A loop phenylalanine, presenting its ring beside a pair of acidic residues, is the most distinctive feature of this site on a DUF5615 family PIN-like protein from the Bacteroidota/Chlorobiota group. The binder is a nanobody, numbered sequentially along its chain rather than by an antibody scheme. All structures and binding effects here, however plausible, are computed rather than measured.

Target sequence: MIDFVADESVDFNLISTLRDKNYNVISILEDFSGVSDSKVLGIAAQHNAILLTEDKDFGKLVIRLKFKHSGILLIRLEGMKSYDKTNLFLKTINQHKENMRQNFSVLTSRNLRIRQLNP

Starting nanobody: QVQLVESGGGLVQTGDSLRLSCAASGRLSSIFTIGWFRQAPGKERELVAAILTLTNFLYYADFAKGRFTISRDNAKNMLYLRMSSLKPEDTAVYYCAAKDNQRSGSGGRPQRYWGQGTQVTVSS

Co-folded model of the target and the binder:
Amino acid sequence: MIDFVADESVDFNLISTLRDKNYNVISILEDFSGVSDSKVLGIAAQHNAILLTEDKDFGKLVIRLKFKHSGILLIRLEGMKSYDKTNLFLKTINQHKENMRQNFSVLTSRNLRIRQLNP
Amino acid sequence: QVQLVESGGGLVQTGDSLRLSCAASGRLSSIFTIGWFRQAPGKERELVAAILTLTNFLYYADFAKGRFTISRDNAKNMLYLRMSSLKPEDTAVYYCAAKDNQRSGSGGRPQRYWGQGTQVTVSS
Repeated sequence: MIDFVADESVDFNLISTLRDKNYNVISILEDFSGVSDSKVLGIAAQHNAILLTEDKDFGKLVIRLKFKHSGILLIRLEGMKSYDKTNLFLKTINQHKENMRQNFSVLTSRNLRIRQLNP
Repeated sequence: QVQLVESGGGLVQTGDSLRLSCAASGRLSSIFTIGWFRQAPGKERELVAAILTLTNFLYYADFAKGRFTISRDNAKNMLYLRMSSLKPEDTAVYYCAAKDNQRSGSGGRPQRYWGQGTQVTVSS
């Protein structure tokens, strides 16, 4: 089972942290470098995996263009120290992974917002 | 710890078919992704096709879809790339490649393994 797909924008330290906690993560940068955003979404959807991204353009694909997905987490933690970023991210995954399935979620240093799209 | 040896390259004509082979040996149980890359003169190495070993998911680059088929024989530890309807644009050195599951190393980055490459030349 693949838990997450991380697009090329995702900080490797976050990917490494997930792998240390026994999550199966496909890294687009590592395995599928250069593929388009629509194909990245396709890979995630085919595996029923949550797409991790720091690129807000994925929001456009799922909200406006209605591309299929199994959940998207937009990570907006720039400017945080590495320990704080990693700790907040991992805590969010541990507490909210199931709630983020099928939803468009945004993580900032202040909160996690989970939005149901076009049921 | 993983060795990859390609074979099957050569000179062919536009429209021909060719099958590349890759013999894999060594510690293969940790391999997360196995596949084919190519590098044309003056260009960056690019992914052609890959297999995700955990799920047997197959990936093809757009230029390869409908023309190329990746497959493997786990009993013989062989990876194949069958290429059909070859074009001069497919001229490149083709590399077999593998990547381990990074989770197996303490804090380490993924380990990549490359074959020596095999030349494919498609004449007009």

That phenylalanine is target F32; the binder has its own F32, in CDR1. Each variant makes one substitution in the running best, initially the starting nanobody.

## Variant 1: T55→Y

The T55→Y variant is predicted to leave the binder much less able to bind the target. In CDR2, T55 rests against target I2 and H47 and hydrogen-bonds to the histidine. With tyrosine, no reliable bound arrangement emerges. Its ring may be too bulky here, and would carry the hydroxyl far beyond threonine's position.

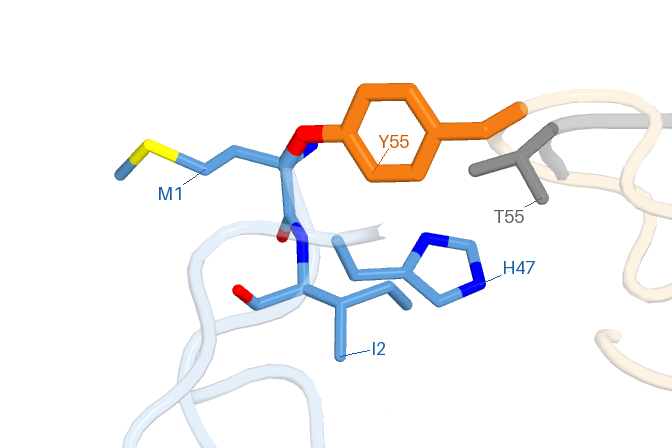
T55→Y beside target M1, I2 and H47, with the old side chain gray, the new one orange and target residues blue. Each close-up shows one of several predicted models, with close polar atoms joined by dashes; the description keeps to bonds found in a majority of the models.

## Variant 2: L52→Y

In terms of predicted binding, L52→Y is a large step backward from the running best. This CDR2 leucine meets I26 on a target strand, a pairing of aliphatic side chains. The tyrosine variant cannot be placed with confidence, suggesting that a rigid ring fits poorly here.

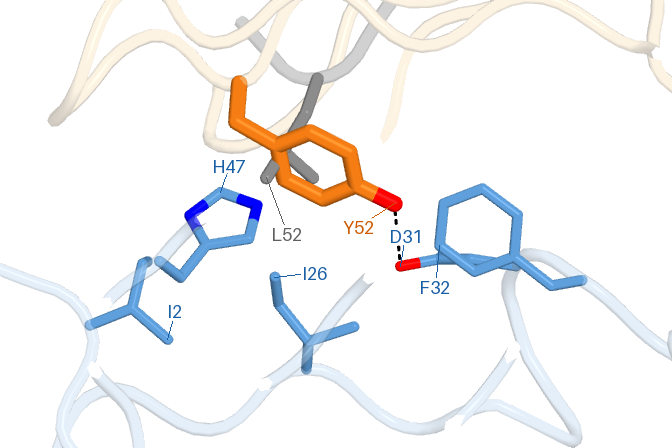
L52→Y near target I26, D31 and F32.

## Variant 3: F57→N

F57→N appears to impair modelled binding severely. The CDR2 phenylalanine spans target F32 and the helical residues I43, Q46 and H47. With asparagine the complex becomes uncertain, probably because a small polar amide cannot cover the same surface.

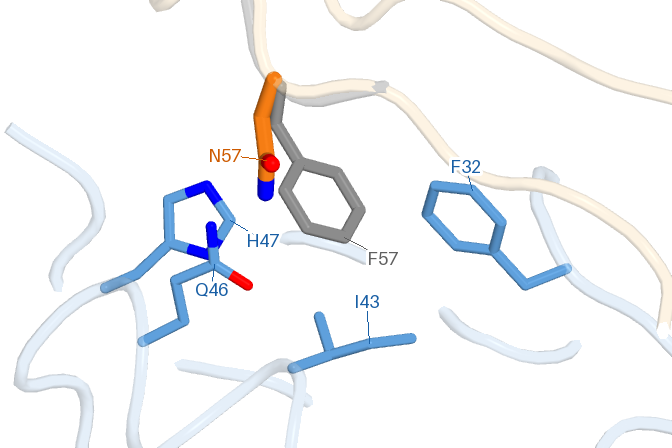
F57→N, laid onto the earlier design's pose, with target F32, I43, Q46 and H47.

## Variant 4: T33→Y

The T33→Y variant is expected to be far less able to bind. T33, in CDR1, lies against target D31 and hydrogen-bonds to it. Tyrosine yields no dependable complex. It retains a hydroxyl, but presumably holds it too far out to reproduce that close pairing.

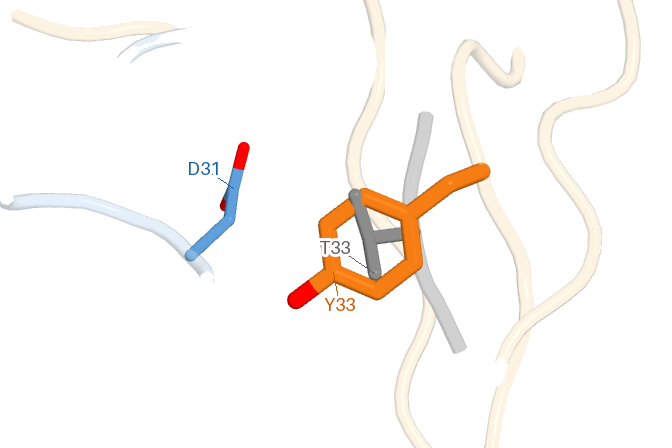
T33→Y beside target D31.

## Variant 5: L52→I

For predicted binding, L52→I is a large improvement over the running best. Isoleucine keeps leucine's contact with target I26 and also reaches target F32. The two side chains are isomers, so the benefit probably comes from shape: branching nearer the backbone seems to suit this hydrophobic patch. I52 is carried forward.

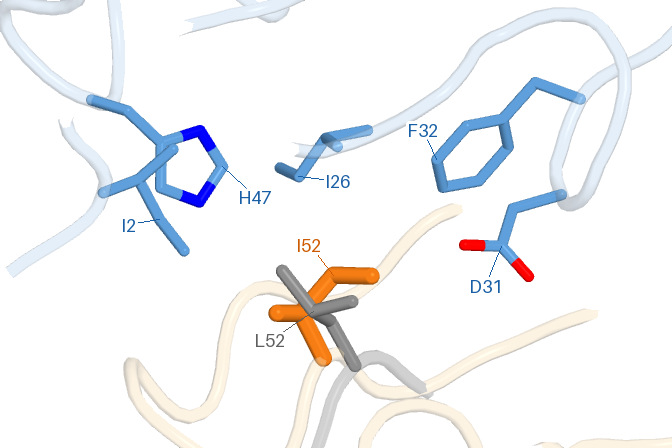
L52→I near target I26, D31 and F32.

## Variant 6: N56→G

N56→G appears to have essentially no effect on computed binding. Although this CDR2 position lies between the interface residues T55 and F57, neither asparagine nor glycine touches the target consistently, so there is probably little to lose. The running best keeps N56.

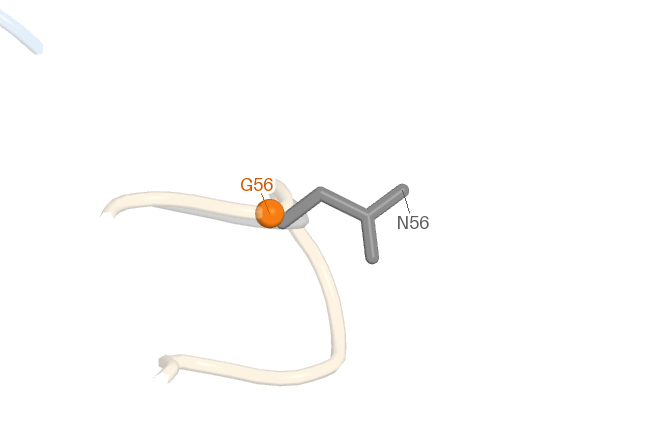
N56→G, with no target residue close enough to draw.

## Variant 7: G105→L

The G105→L variant is predicted to bind about as well as the running best. Neither residue makes lasting contact with the target from this point in CDR3, and a hydrophobic side chain presumably offers little without a surface to lie against. G105 stays.

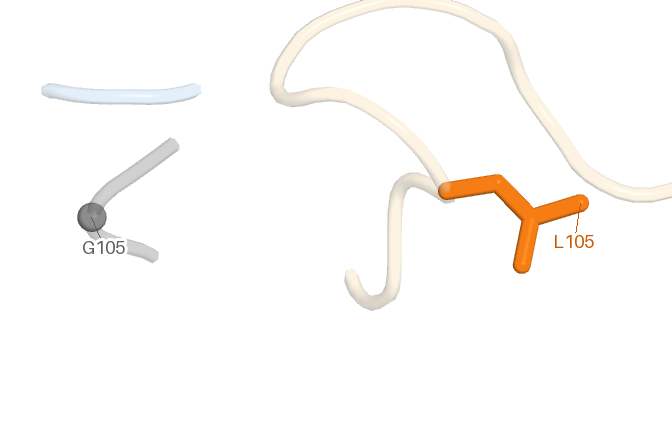
G105→L, with the old binder laid onto the new pose and no target residue within drawing range.

## Variant 8: P110→Y

In terms of modelled binding, P110→Y is a major step backward. The CDR3 proline sits against target F12 and E30. Tyrosine instead leans on and hydrogen-bonds to target R19, while its backbone bonds to E30.

Other CDR3 contacts shift too. Binder R103 gains a salt bridge to target D20, and binder K99 and G108 gain hydrogen bonds, but binder N101 leaves target R19 and binder G107 loses its backbone bond to target S16. The new polar contacts apparently cannot make up for proline's fit against F12, or perhaps its stiffening of the loop.

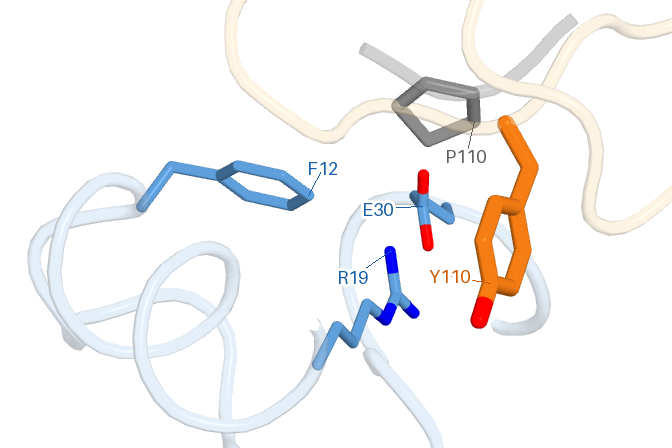
P110→Y with target F12, R19 and E30.

## Variant 9: S104→T

S104→T appears to improve predicted binding. The CDR3 serine only grazes target D20, threonine has no persistent contact, and the backbone hydrogen bond from binder G107 to target S16 disappears. These contacts do not explain the gain, though a branched side chain might influence the loop's shape. T104 joins I52 in the running best.

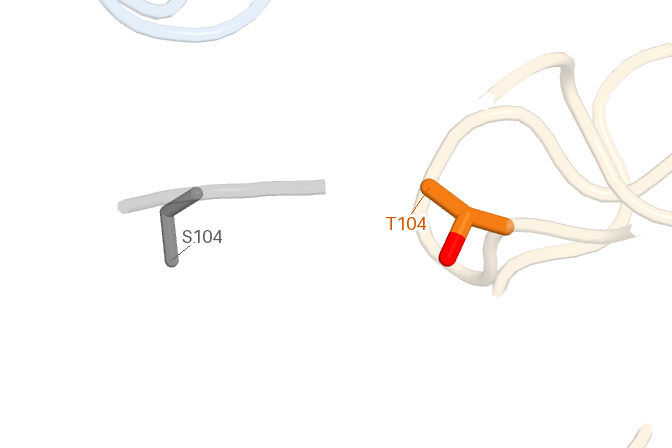
S104→T, with the old binder laid onto the new pose and no target residue near enough to show.

## Variant 10: F32→S

The F32→S variant is expected to leave the binder less able to bind. The binder's CDR1 phenylalanine covers a hydrophobic patch formed by target I2, V25 and I26. Serine, small and polar, falls out of contact, and binder K99 also stops packing against target D31. Losing the ring's coverage is the likely cost.

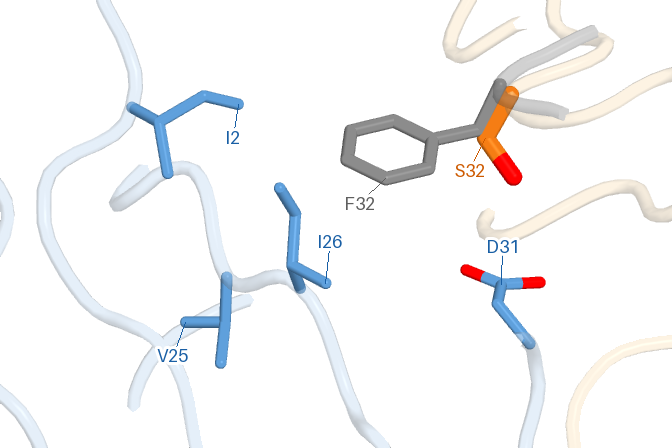
Binder F32→S with target I2, V25, I26 and D31.

## Variant 11: F32→I

For computed binding, F32→I is a large step backward from the running best. Isoleucine keeps this binder position hydrophobic, yet no trustworthy complex replaces the one in which phenylalanine meets target I2, V25 and I26. Together with serine, this suggests that the ring's reach and flat shape matter. Why isoleucine fares worse than serine is unclear.

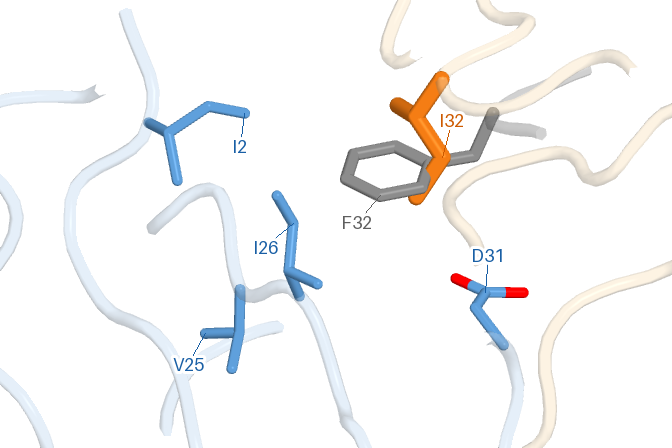
Binder F32→I with target I2, V25, I26 and D31.

## Variant 12: Y59→R

Y59→R appears to impair predicted binding sharply. The CDR2 tyrosine lies against target F32 and V35. Arginine retains the F32 contact and hydrogen-bonds to the backbone of target D31, but gives up V35.

Elsewhere, binder L54 and F57 pick up target I2 and F32, respectively. However, framework L47 loses target F32, framework D62 loses its salt bridge to target K39, and binder K99 stops packing on target E30. A flexible, charged side chain seems a poor replacement for a ring on this nonpolar surface.

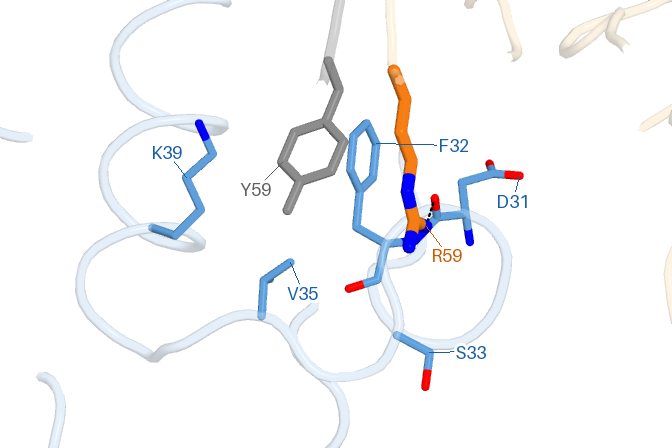
Y59→R near target D31, F32, V35 and K39.

## Variant 13: I52→H

The I52→H variant is predicted to be much less able to bind. Where isoleucine touches target I26 and F32, histidine leaves the binding arrangement unresolved. Its flat, polar ring probably matches neither the shape nor the chemistry of that patch.

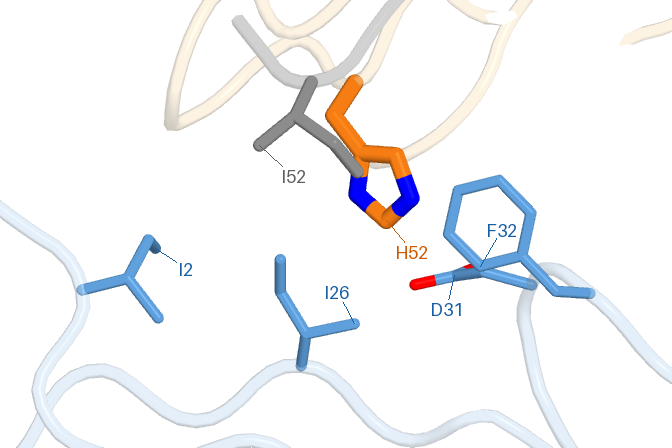
I52→H near target I26, D31 and F32.

## Variant 14: N101→Y

In terms of expected binding, N101→Y falls far below the running best. This CDR3 asparagine rests against target R19. Tyrosine can often stack with arginine, but here it gives no convincing complex. Crowding is a possible cause, though the contacts cannot establish it.

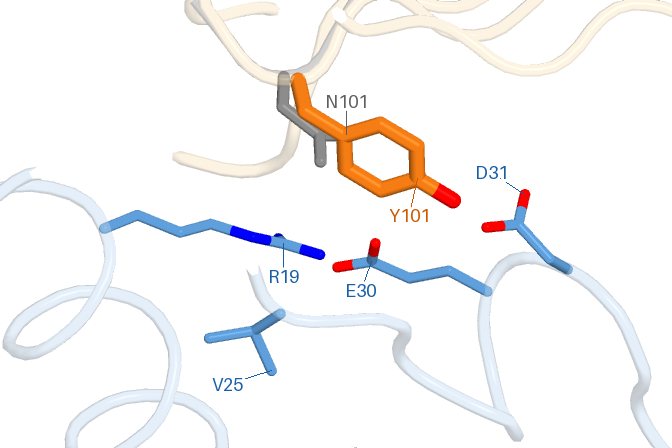
N101→Y, laid onto the earlier design's pose, with target R19, V25, E30 and D31.

## Variant 15: T33→V

T33→V appears to weaken modelled binding greatly. Valine nearly matches threonine's shape but lacks the hydroxyl for bonding to target D31, and the variant finds no secure placement. Read alongside tyrosine, this suggests that the position needs a hydroxyl held at short reach.

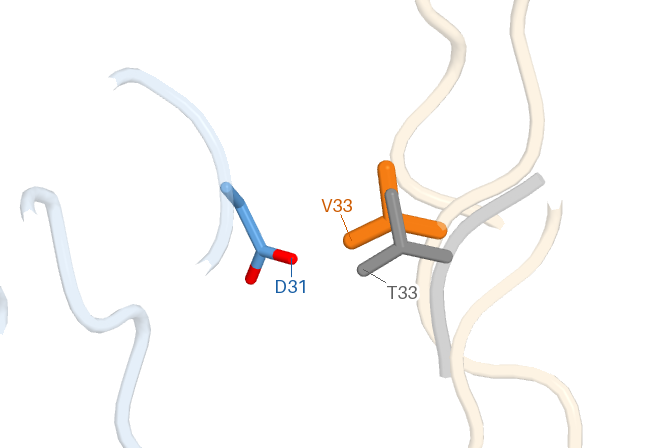
T33→V beside target D31.

## Variant 16: I52→W

The I52→W variant is computed to leave the binder far less able to bind. Isoleucine's contacts with target I26 and F32 give way to an uncertain complex. Tyrosine, histidine and tryptophan all fare badly here despite their differing polarity, which points to a space shaped for a compact aliphatic side chain.

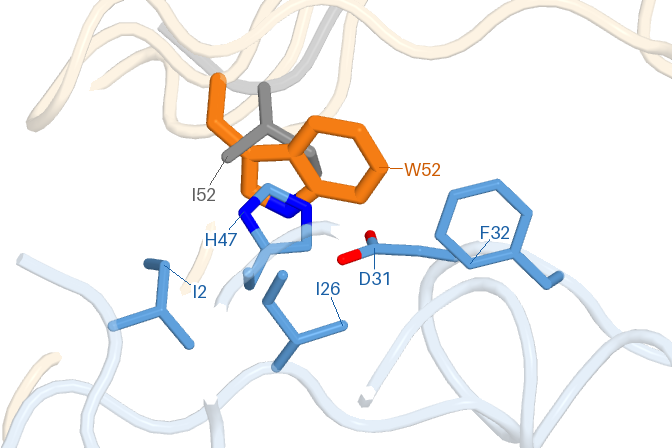
I52→W near target I26, D31 and F32.

## What the target wants

The best design overall carries L52→I and S104→T. It is predicted to bind far better than the starting nanobody, with a confidently modelled interface.

Final sequence: QVQLVESGGGLVQTGDSLRLSCAASGRLSSIFTIGWFRQAPGKERELVAAIITLTNFLYYADFAKGRFTISRDNAKNMLYLRMSSLKPEDTAVYYCAAKDNQRTGSGGRPQRYWGQGTQVTVSS

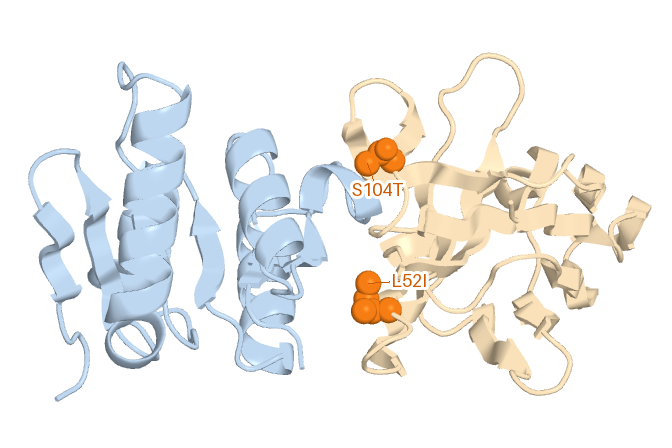
The whole final complex, with the target pale blue, the binder pale orange and the side chains that differ from the start as orange spheres.

The predictions favor closely fitted cover for the target's hydrophobic surfaces. Binder position 52 does best with isoleucine, against target I26 and F32. Aromatic rings suit binder F32 over target I2, V25 and I26, binder F57 along target I43, Q46 and H47, and binder Y59 against target F32 and V35.

At the polar contacts, they favor small side chains: binder T33 for target D31, T55 for target H47 and N101 for target R19. Binder P110 suits target F12 and E30, and threonine is preferred at binder position 104 for reasons the contacts leave open. Salt bridges from binder K99 to target E30 and D31, and from binder D62 to target K39, persist in the final model, although no variant tests them directly. Binder positions 56 and 105 tolerate the changes tried.

The predictions argue against rings at binder position 52, tyrosine at 33, 55, 101 or 110, removing the hydroxyl at 33, and giving up the aromatics at 32, 57 or 59. They favor preserving the existing fit over adding bulk or extra polar contacts at its expense.